# Designing a minibinder against the Mth938-like domain-containing protein

The target is the Mth938-like domain-containing protein.

Target sequence: MNLAIPRIDSYEFGRITIDRKTYTSDVIITPEGVAANWWRKEGHSLHPEDLNAVTAVKPEVLIVGCGASGILKVPDKTRQWISEKGIELIDLPTREACDRYNELSESKNVAAGLHLTC

Starting binder sequence: SPDEEMFRIMVQELESDIRKAREAIKQGNPERAIRDAEEVLEAMREHISKIPNPSERMIRKYEELKRQVEELKRLAQ

Predicted structure:
């Protein structure tokens, strides 16, 4: 039984610590936990197929960390698809995305997909 | 400096993408991994172009990584 929503302890390029555990690959965070090794069909372009773990939990908000340099893009078609699922999208450079996740996850059903490098 | 730190971040990402691409070549599925490396390499070129006097070390590192990406593209042909 998971009694607590995941909390991001720290983020730096290529490295994120969540609930005292460190990850060095891209991650998905949901209320159910952290999924490591988030693989995407295209490394710098987000597709609906990359979001199965997110849609399974039907979050109110999806936060996408687009990398420290913002190179991960969310194409208009994917934005539209997310909206059609009733999900609010917030995409930000990953440092800011981490901060926003911690702010919102206390009061909303939030998922995050975080690209940890560029 | 902020320019040096951003460049360092880009180097780490490109080195990671190059490693992934070498593995993908062994698996026979390199195209996405090479595209990822090319995108970071172009971001590095653009970053350097905005620096008025980039260090010799920065230029040499960029050229080294550029050669590695070119090698990956040849191996994948």
């Amino acid at each position: 039984m998971n009694l607590a929503i995941p909390r991001i302890d720290s983020y730096e390029f290529g490295r994120i610590t969540i609930d005292r555990k460190t990850y060095t690959s891209d991650v998905i965070i949901t209320p159910e936990g952290v999924a490591a090794n988030w693989w995407r069909k295209e490394g710098h372009s987000l597709h609906p197929e990359d979001l199965n773990a997110v849609t399974a939990v039907k979050p109110e908000v999806l936060i996408v960390g687009c990398g420290a340099s913002g190179i991960l893009k969310v194409p208009d078609k994917t934005r539209q698809w997310i909206s059609e699922k009733g999900i609010e999208l917030i995409d930000l450079p990953t440092r800011e995305a981490c901060d926003r996740y911690n702010e919102l996850s206390e009061s909303k059903n939030v998922a995050a997909g975080l690209h940890l490098t560029c | 400096s902020p320019d040096e730190e951003m460049f360092r971040i880009m180097v780490q990402e490109l080195e990671s993408d190059i490693r992934k691409a070498r593995e993908a070549i062994k698996q026979g599925n390199p195209e996405r991994a090479i595209r990822d490396a090319e995108e970071v390499l172009e971001a590095m070129r653009e970053h350097i172009s905005k620096i008025p006097n980039p260090s010799e070390r920065m230029i040499r590192k960029y050229e080294e990584l550029k050669r590695q990406v070119e090698e990956l593209k040849r191996l994948a042909q």

Every structure and every effect of a substitution described here is computed rather than measured.

## 1. p.Glu13Gln

Binder Glu13, in the first helix, hydrogen-bonds to target Thr117 and rests against Cys118. What happens when p.Glu13Gln keeps its shape but removes its charge?

Result: The substitution is predicted to be harmful, and the starting design is kept. The candidate has no reliable position on the target. Because glutamine is so close to glutamate in size, the carboxylate itself probably matters.

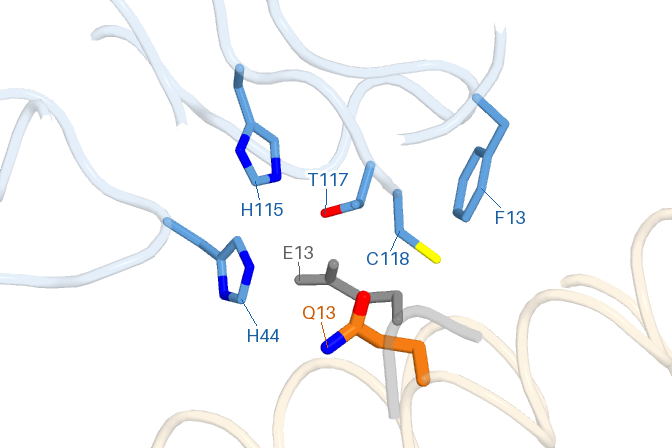
Binder p.Glu13Gln, with the old side chain in gray, the new one in orange, and target Phe13, His44, His115, Thr117 and Cys118 in blue. These views use one predicted model apiece and draw its polar contacts as dashes; the text counts only contacts that most of the models share.

## 2. p.Asp17Ser and p.Ile34Val

Binder Asp17, in the first helix, grazes target His44, while binder Ile34, in the second, makes no consistent contact. How does the design respond to two smaller side chains, p.Asp17Ser and p.Ile34Val?

Result: This candidate comes out ahead in the prediction and becomes the best design so far. Ser17 brushes target Cys118, and the binder shifts: its Met6 and Met10 meet target Ser69, and its Ile9 moves from target Phe13 to Ala68. Binder Met10 leaves target Cys118, and binder Glu13 loses its hydrogen bond to target Thr117. The new seating may explain the gain, but neither substitution can be credited alone.

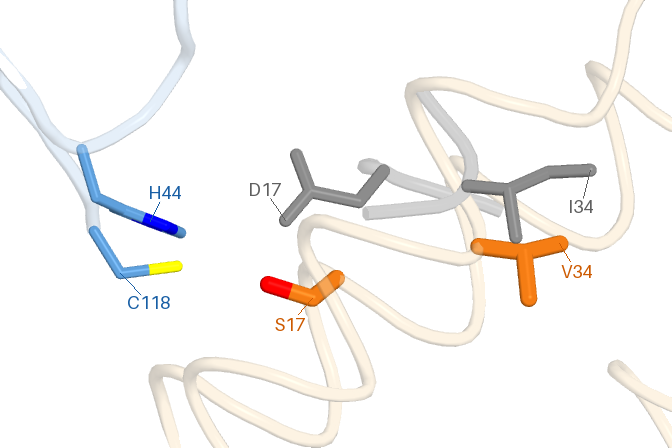
Binder p.Asp17Ser and p.Ile34Val, with target His44 and Cys118.

## 3. p.Glu13Leu

Binder Glu13 now lies against target Phe13, Ala68, Ser69 and Cys118, hydrogen-bonding to the backbone of Ala68 and Ser69 and to the Ser69 side chain. Can the hydrophobic side chain of p.Glu13Leu serve here?

Result: Leucine comes out behind in the prediction, so Glu13 stays. The binder adopts a different placement, with Leu13 against target Thr30 and Ala35. Leucine's side chain cannot form hydrogen bonds, which likely costs the binder a polar anchor.

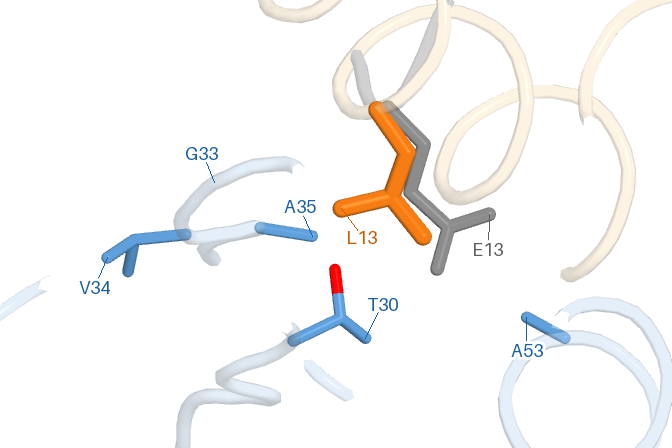
Binder p.Glu13Leu near target Thr30, Val34 and Ala35, with the old binder laid onto the new pose.

## 4. p.Met10Leu and p.Arg32Ser

Binder Met10, in the first helix, touches target Ser69. Binder Arg32, in the second, hydrogen-bonds to the backbone of target Arg40 and lies along Glu42. What do p.Met10Leu and p.Arg32Ser do together?

Result: The pair is predicted to be harmful and is dropped. The binder shifts, setting Leu10 against target Phe13 and Cys118, while Ser32 hardly reaches target Glu42. Serine is probably too short to replace arginine's backbone hydrogen bond, though either substitution could be responsible.

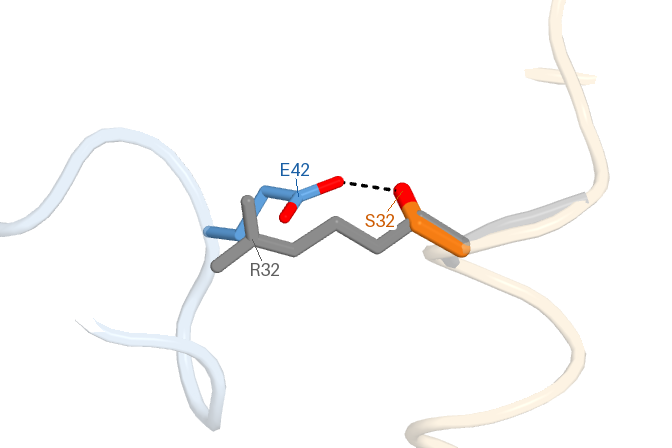
Binder p.Arg32Ser and target Glu42, with the old binder laid onto the new pose.

## 5. p.Asp36Leu

Binder Asp36, in the second helix, sits against target His44. What follows when p.Asp36Leu puts a similarly branched but nonpolar side chain there?

Result: The substitution is predicted to be harmless but brings no clear gain, so Asp36 stays. Leu36 still meets target His44, and a shift brings binder Met6, Ile9 and Met10 onto target Phe13. In this design, covering the histidine may matter more than carrying a charge.

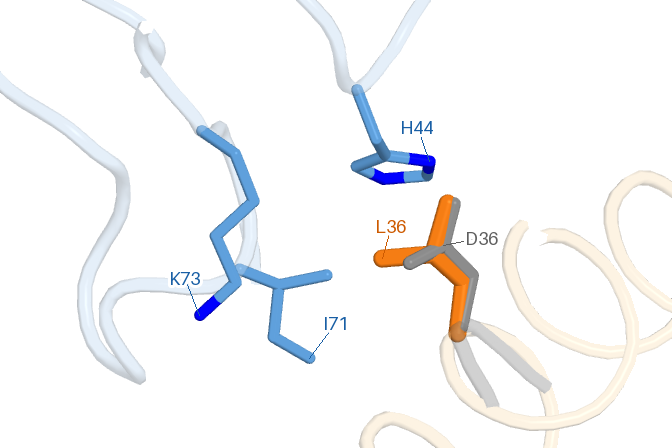
Binder p.Asp36Leu with target His44, Ile71 and Lys73, the old binder overlaid on the new pose.

## 6. p.Glu13Arg

Binder Glu13 still holds its hydrogen bonds to target Ala68 and Ser69. Can p.Glu13Arg, which is longer and positive but also able to hydrogen-bond, take its place?

Result: In the prediction, arginine comes out far behind, and it is discarded. No dependable arrangement of the complex emerges. Arginine donates hydrogen bonds where glutamate accepts them, so both its chemistry and its bulk are plausible causes.

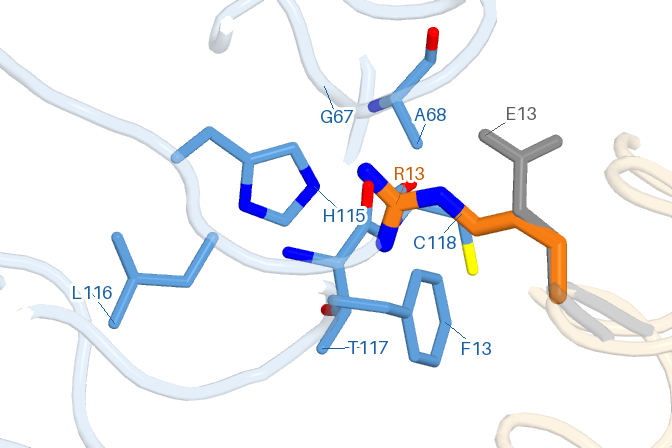
Binder p.Glu13Arg laid onto the earlier design's pose, among target residues including Phe13, Ala68, Thr117 and Cys118.

## 7. p.Val40Leu

Binder Val40, in the second helix, nestles against target Ile71 and Cys118. What does the extra carbon of p.Val40Leu do at this hydrophobic contact?

Result: The predicted effect is harmful, and Val40 is retained. Leu40 touches the same partners, but the binder shifts, and its Met6, Ile9 and Met10 lose contacts with target Ala68 and Ser69. The larger side chain may push the helices into a less favorable position.

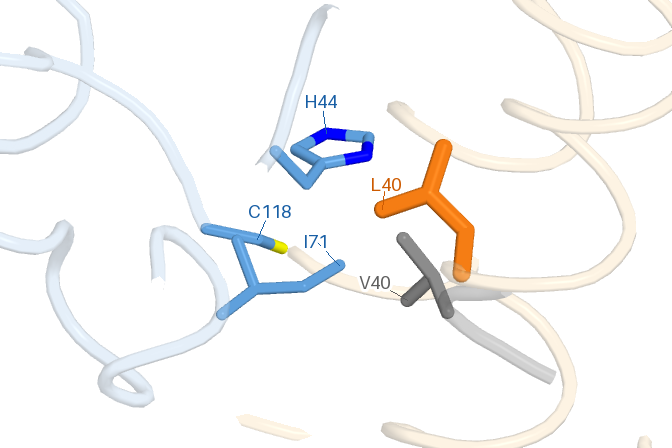
Binder p.Val40Leu with target His44, Ile71 and Cys118.

## 8. p.Lys20Gln

Binder Lys20, in the first helix, hydrogen-bonds to target Thr117. Can the neutral amide of p.Lys20Gln do the same job?

Result: This candidate comes out behind in the prediction, so Lys20 remains. Gln20 has no lasting target contact, and binder Glu13 trades its hydrogen bonds with the backbone of target Ala68 and Ser69 for a bond to Thr117. Glutamine may lack the reach of lysine.

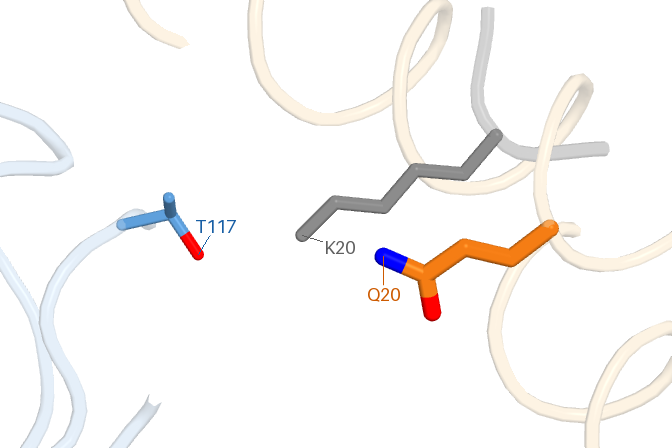
Binder p.Lys20Gln with target Thr117.

## 9. p.Ala43Leu

Binder Ala43, in the second helix, rests on target Ile71. How does the larger hydrophobic side chain of p.Ala43Leu fare against this partner?

Result: Leucine is predicted to be harmful, and alanine stays. Despite its size, Leu43 only skims target Ile71, and the shifted binder loses contacts with target Ala68 and Ser69. A small residue probably lets the helix approach more closely.

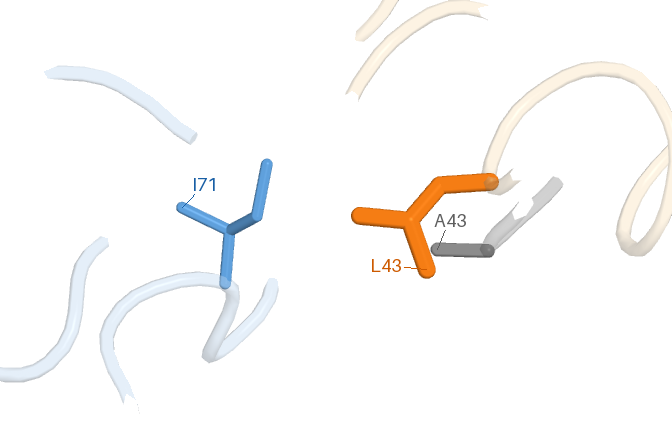
Binder p.Ala43Leu with target Ile71.

## 10. p.Ile9Leu

Binder Ile9, in the first helix, contacts target Ala68. Does it matter when p.Ile9Leu moves the side chain's branch one carbon outward?

Result: The substitution is predicted to be helpful, and it joins the best design so far. Leu9 lies against target Phe13. Binder Met6 and Met10 leave target Ser69, while Met10 reaches target Cys118 and binder Glu13 again hydrogen-bonds to target Thr117. Leucine may fit the aromatic ring better, and it generally suits a helix better than isoleucine does.

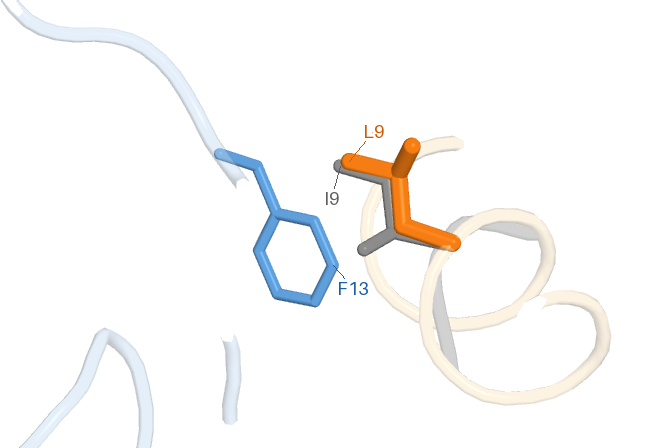
Binder p.Ile9Leu and target Phe13, with the old binder laid onto the new pose.

## 11. p.Glu13Leu and p.Ala43Leu

Binder Glu13 now hydrogen-bonds to target Thr117 and the backbone of Cys118, while binder Ala43 lightly touches target Ser69 and Ile71. How do p.Glu13Leu and p.Ala43Leu behave together in this setting?

Result: The pair comes out far behind in the prediction, and neither is kept. The binder cannot be placed with confidence. Each substitution was unfavorable alone in the earlier design, so lost hydrogen bonds and added bulk may both contribute.

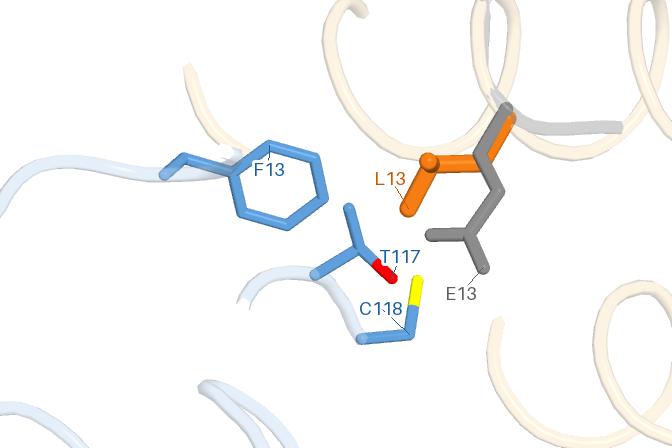
Binder p.Glu13Leu laid onto the earlier design's pose, with target Phe13, Thr117 and Cys118.

## 12. p.Glu13Gln

With Leu9 in place, binder Glu13 both presses against and hydrogen-bonds to target Thr117 and Cys118. Can p.Glu13Gln maintain this arrangement?

Result: Glutamine is again predicted to be harmful, so glutamate stays. Gln13 still touches both target residues, but the hydrogen bonds disappear. This suggests that filling the space is not enough without the carboxylate's accepting oxygens.

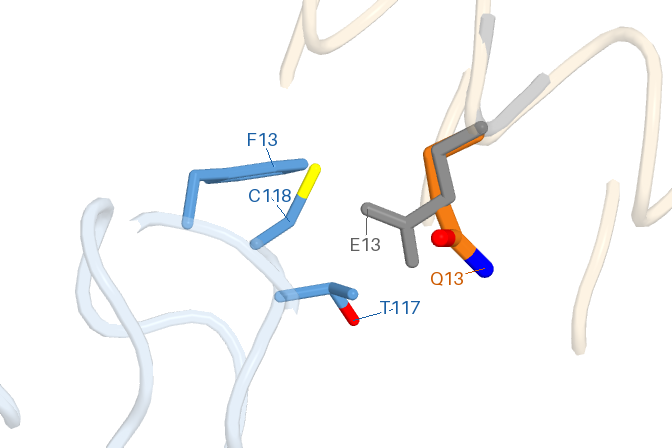
Binder p.Glu13Gln with target Phe13, Thr117 and Cys118.

## 13. p.Ser16Met and p.Val40Arg

Binder Ser16, in the first helix, has no regular target partner, and binder Val40 now just brushes target His44, Ile71 and Cys118. What do the longer side chains of p.Ser16Met and p.Val40Arg bring?

Result: Together they are predicted to be very harmful, and both are dropped. The candidate finds no convincing position on the target. A bulky, charged arginine beside target Ile71 is a likely cause, consistent with the setback from leucine at binder position 40, but methionine may share the blame.

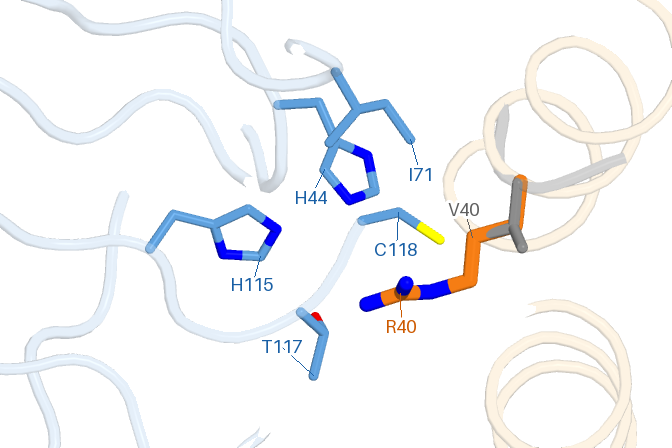
Binder p.Val40Arg laid onto the earlier design's pose, near target His44, Ile71 and Cys118.

## 14. p.Asp36His

Binder Asp36 continues to lean on target His44. What happens when p.Asp36His offers that histidine a second imidazole ring?

Result: The candidate comes out far behind in the prediction and is set aside. Its placement is too uncertain to give contacts. Since leucine was tolerated in an earlier design, the ring's shape may be the problem, rather than the loss of charge alone.

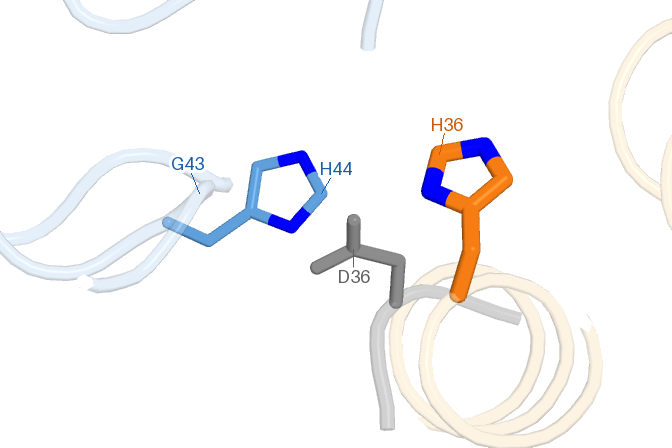
Binder p.Asp36His with target Gly43 and His44.

## 15. p.Asp36Ala

Binder Asp36 meets target His44 with a short acidic side chain. What if p.Asp36Ala trims it to a methyl group?

Result: Alanine is predicted to be very harmful, so Asp36 is kept. Ala36 makes only glancing contact with target His44. Taken with leucine and histidine, this suggests that the position needs a medium-sized side chain that reaches the target without crowding it.

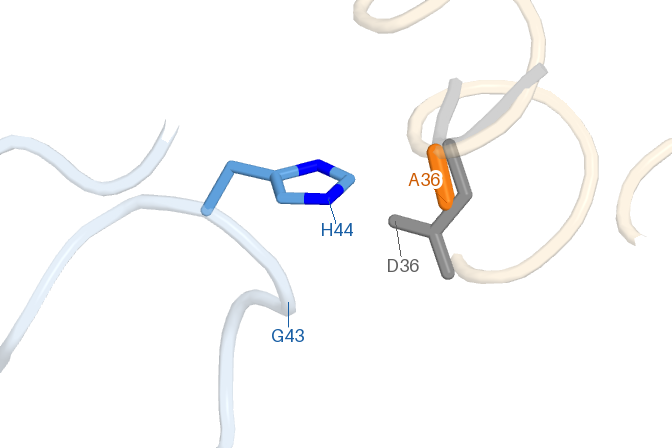
Binder p.Asp36Ala with target Gly43 and His44.

## 16. p.Glu13Val and p.Asp36Glu

Binder Glu13 hydrogen-bonds to target Thr117 and Cys118, and binder Asp36 touches target His44. How does the nonpolar p.Glu13Val combine with the longer acid of p.Asp36Glu?

Result: The prediction puts this pair far behind, and neither carries forward. The binder shifts, with Val13 against target Phe13 and Glu36 lacking a stable partner. Binder Leu9 leaves target Phe13, and binder Met10 leaves target Cys118. Losing the Glu13 hydrogen bonds probably contributes, but the two effects cannot be separated.

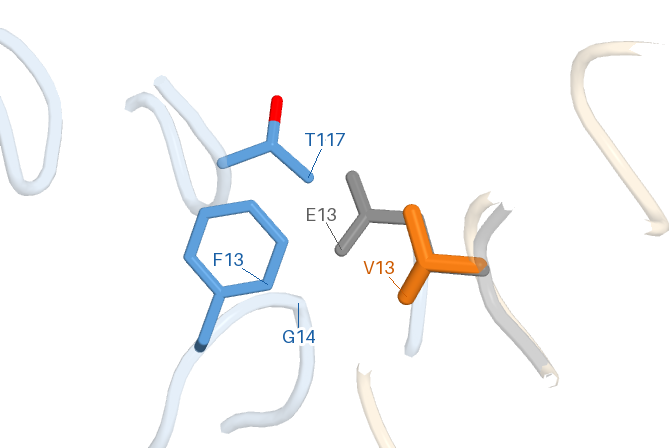
Binder p.Glu13Val with target Phe13, Gly14 and Thr117, the old binder overlaid on the new pose.

## 17. p.Arg35Lys

Binder Arg35, in the second helix, makes no persistent contact with the target. Does p.Arg35Lys, which exchanges one positive side chain for another, change anything?

Result: Lysine comes out ahead in the prediction and enters the best design so far. Lys35 forms a salt bridge with target Glu42, the likely source of the gain. As the charge is unchanged, lysine's length and compact tip may simply position it better.

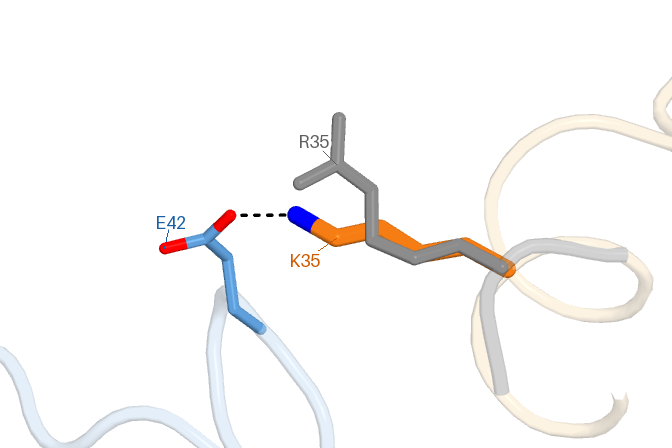
Binder p.Arg35Lys with target Glu42.

## 18. p.Leu9Asn

Binder Leu9 lies against the ring of target Phe13. What does p.Leu9Asn, similar in outline but polar, do to this contact?

Result: Asparagine is predicted to be helpful and is carried forward. Asn9 still touches target Phe13, so the contacts do not explain the gain. Asparagine and leucine both branch farther from the backbone than isoleucine, which hints that shape counts for more than hydrophobicity here.

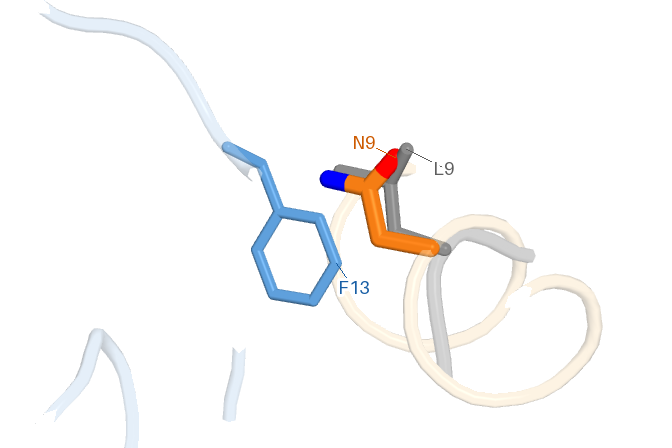
Binder p.Leu9Asn with target Phe13.

## 19. p.Arg32Glu

Binder Arg32 lies against target Trp39 and hydrogen-bonds to the backbone of Arg40. What follows when p.Arg32Glu reverses its charge?

Result: The reversal is predicted to be very harmful, and Arg32 stays. The binder sits differently, with Glu32 forming a salt bridge to target Lys73. Glutamate probably cannot replace arginine as a hydrogen-bond donor or as a partner for the tryptophan ring, and the new salt bridge does not appear to compensate.

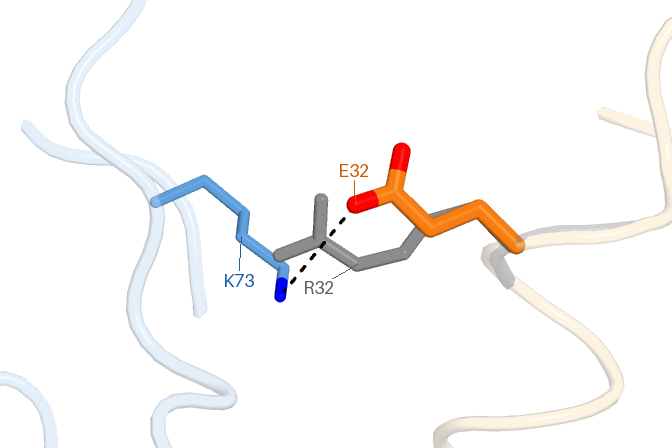
Binder p.Arg32Glu and target Lys73, with the old binder laid onto the new pose.

## The best design overall

Candidate 18 is the best design, carrying p.Ile9Asn (by way of leucine), p.Asp17Ser, p.Ile34Val and p.Arg35Lys. It comes out far ahead of the starting design in the prediction, and its interface is modelled with confidence.

Final binder sequence: SPDEEMFRNMVQELESSIRKAREAIKQGNPERAVKDAEEVLEAMREHISKIPNPSERMIRKYEELKRQVEELKRLAQ

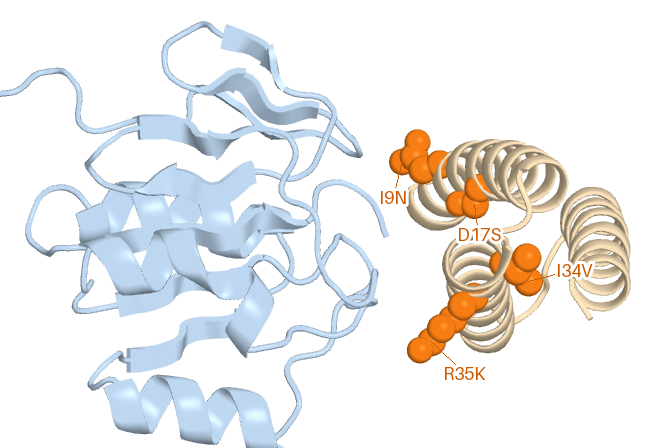
The final complex, with the target in pale blue, the binder in pale orange, and side chains that differ from the start as orange spheres.

## What this target wants from a binder

The predictions favor two helices laid against the target's loops. On the first helix, the clearest preference is binder Glu13, whose carboxylate hydrogen-bonds to target Thr117 and the backbone of Cys118. Nearby, binder Met6 and Met10 cover target Ala68 and Cys118. At binder position 9, facing target Phe13, asparagine is favored over leucine, and leucine over isoleucine.

On the second helix, the predictions favor positive side chains toward the target's Trp39 to Glu42 stretch: binder Arg32 for the tryptophan and the Arg40 backbone, and binder Lys35 for the glutamate. Target His44 is met by binder Asp36, where leucine was also tolerated in an earlier design, and by a hydrogen bond from binder Glu39, which was never varied. Near target Ile71, the binder's small Val40 and Ala43 are preferred.

The predictions argue against replacing binder Glu13 with a neutral or positive residue, reversing the charge at position 32, putting alanine or histidine at 36, shortening Lys20 to glutamine, or adding bulk at 40 and 43.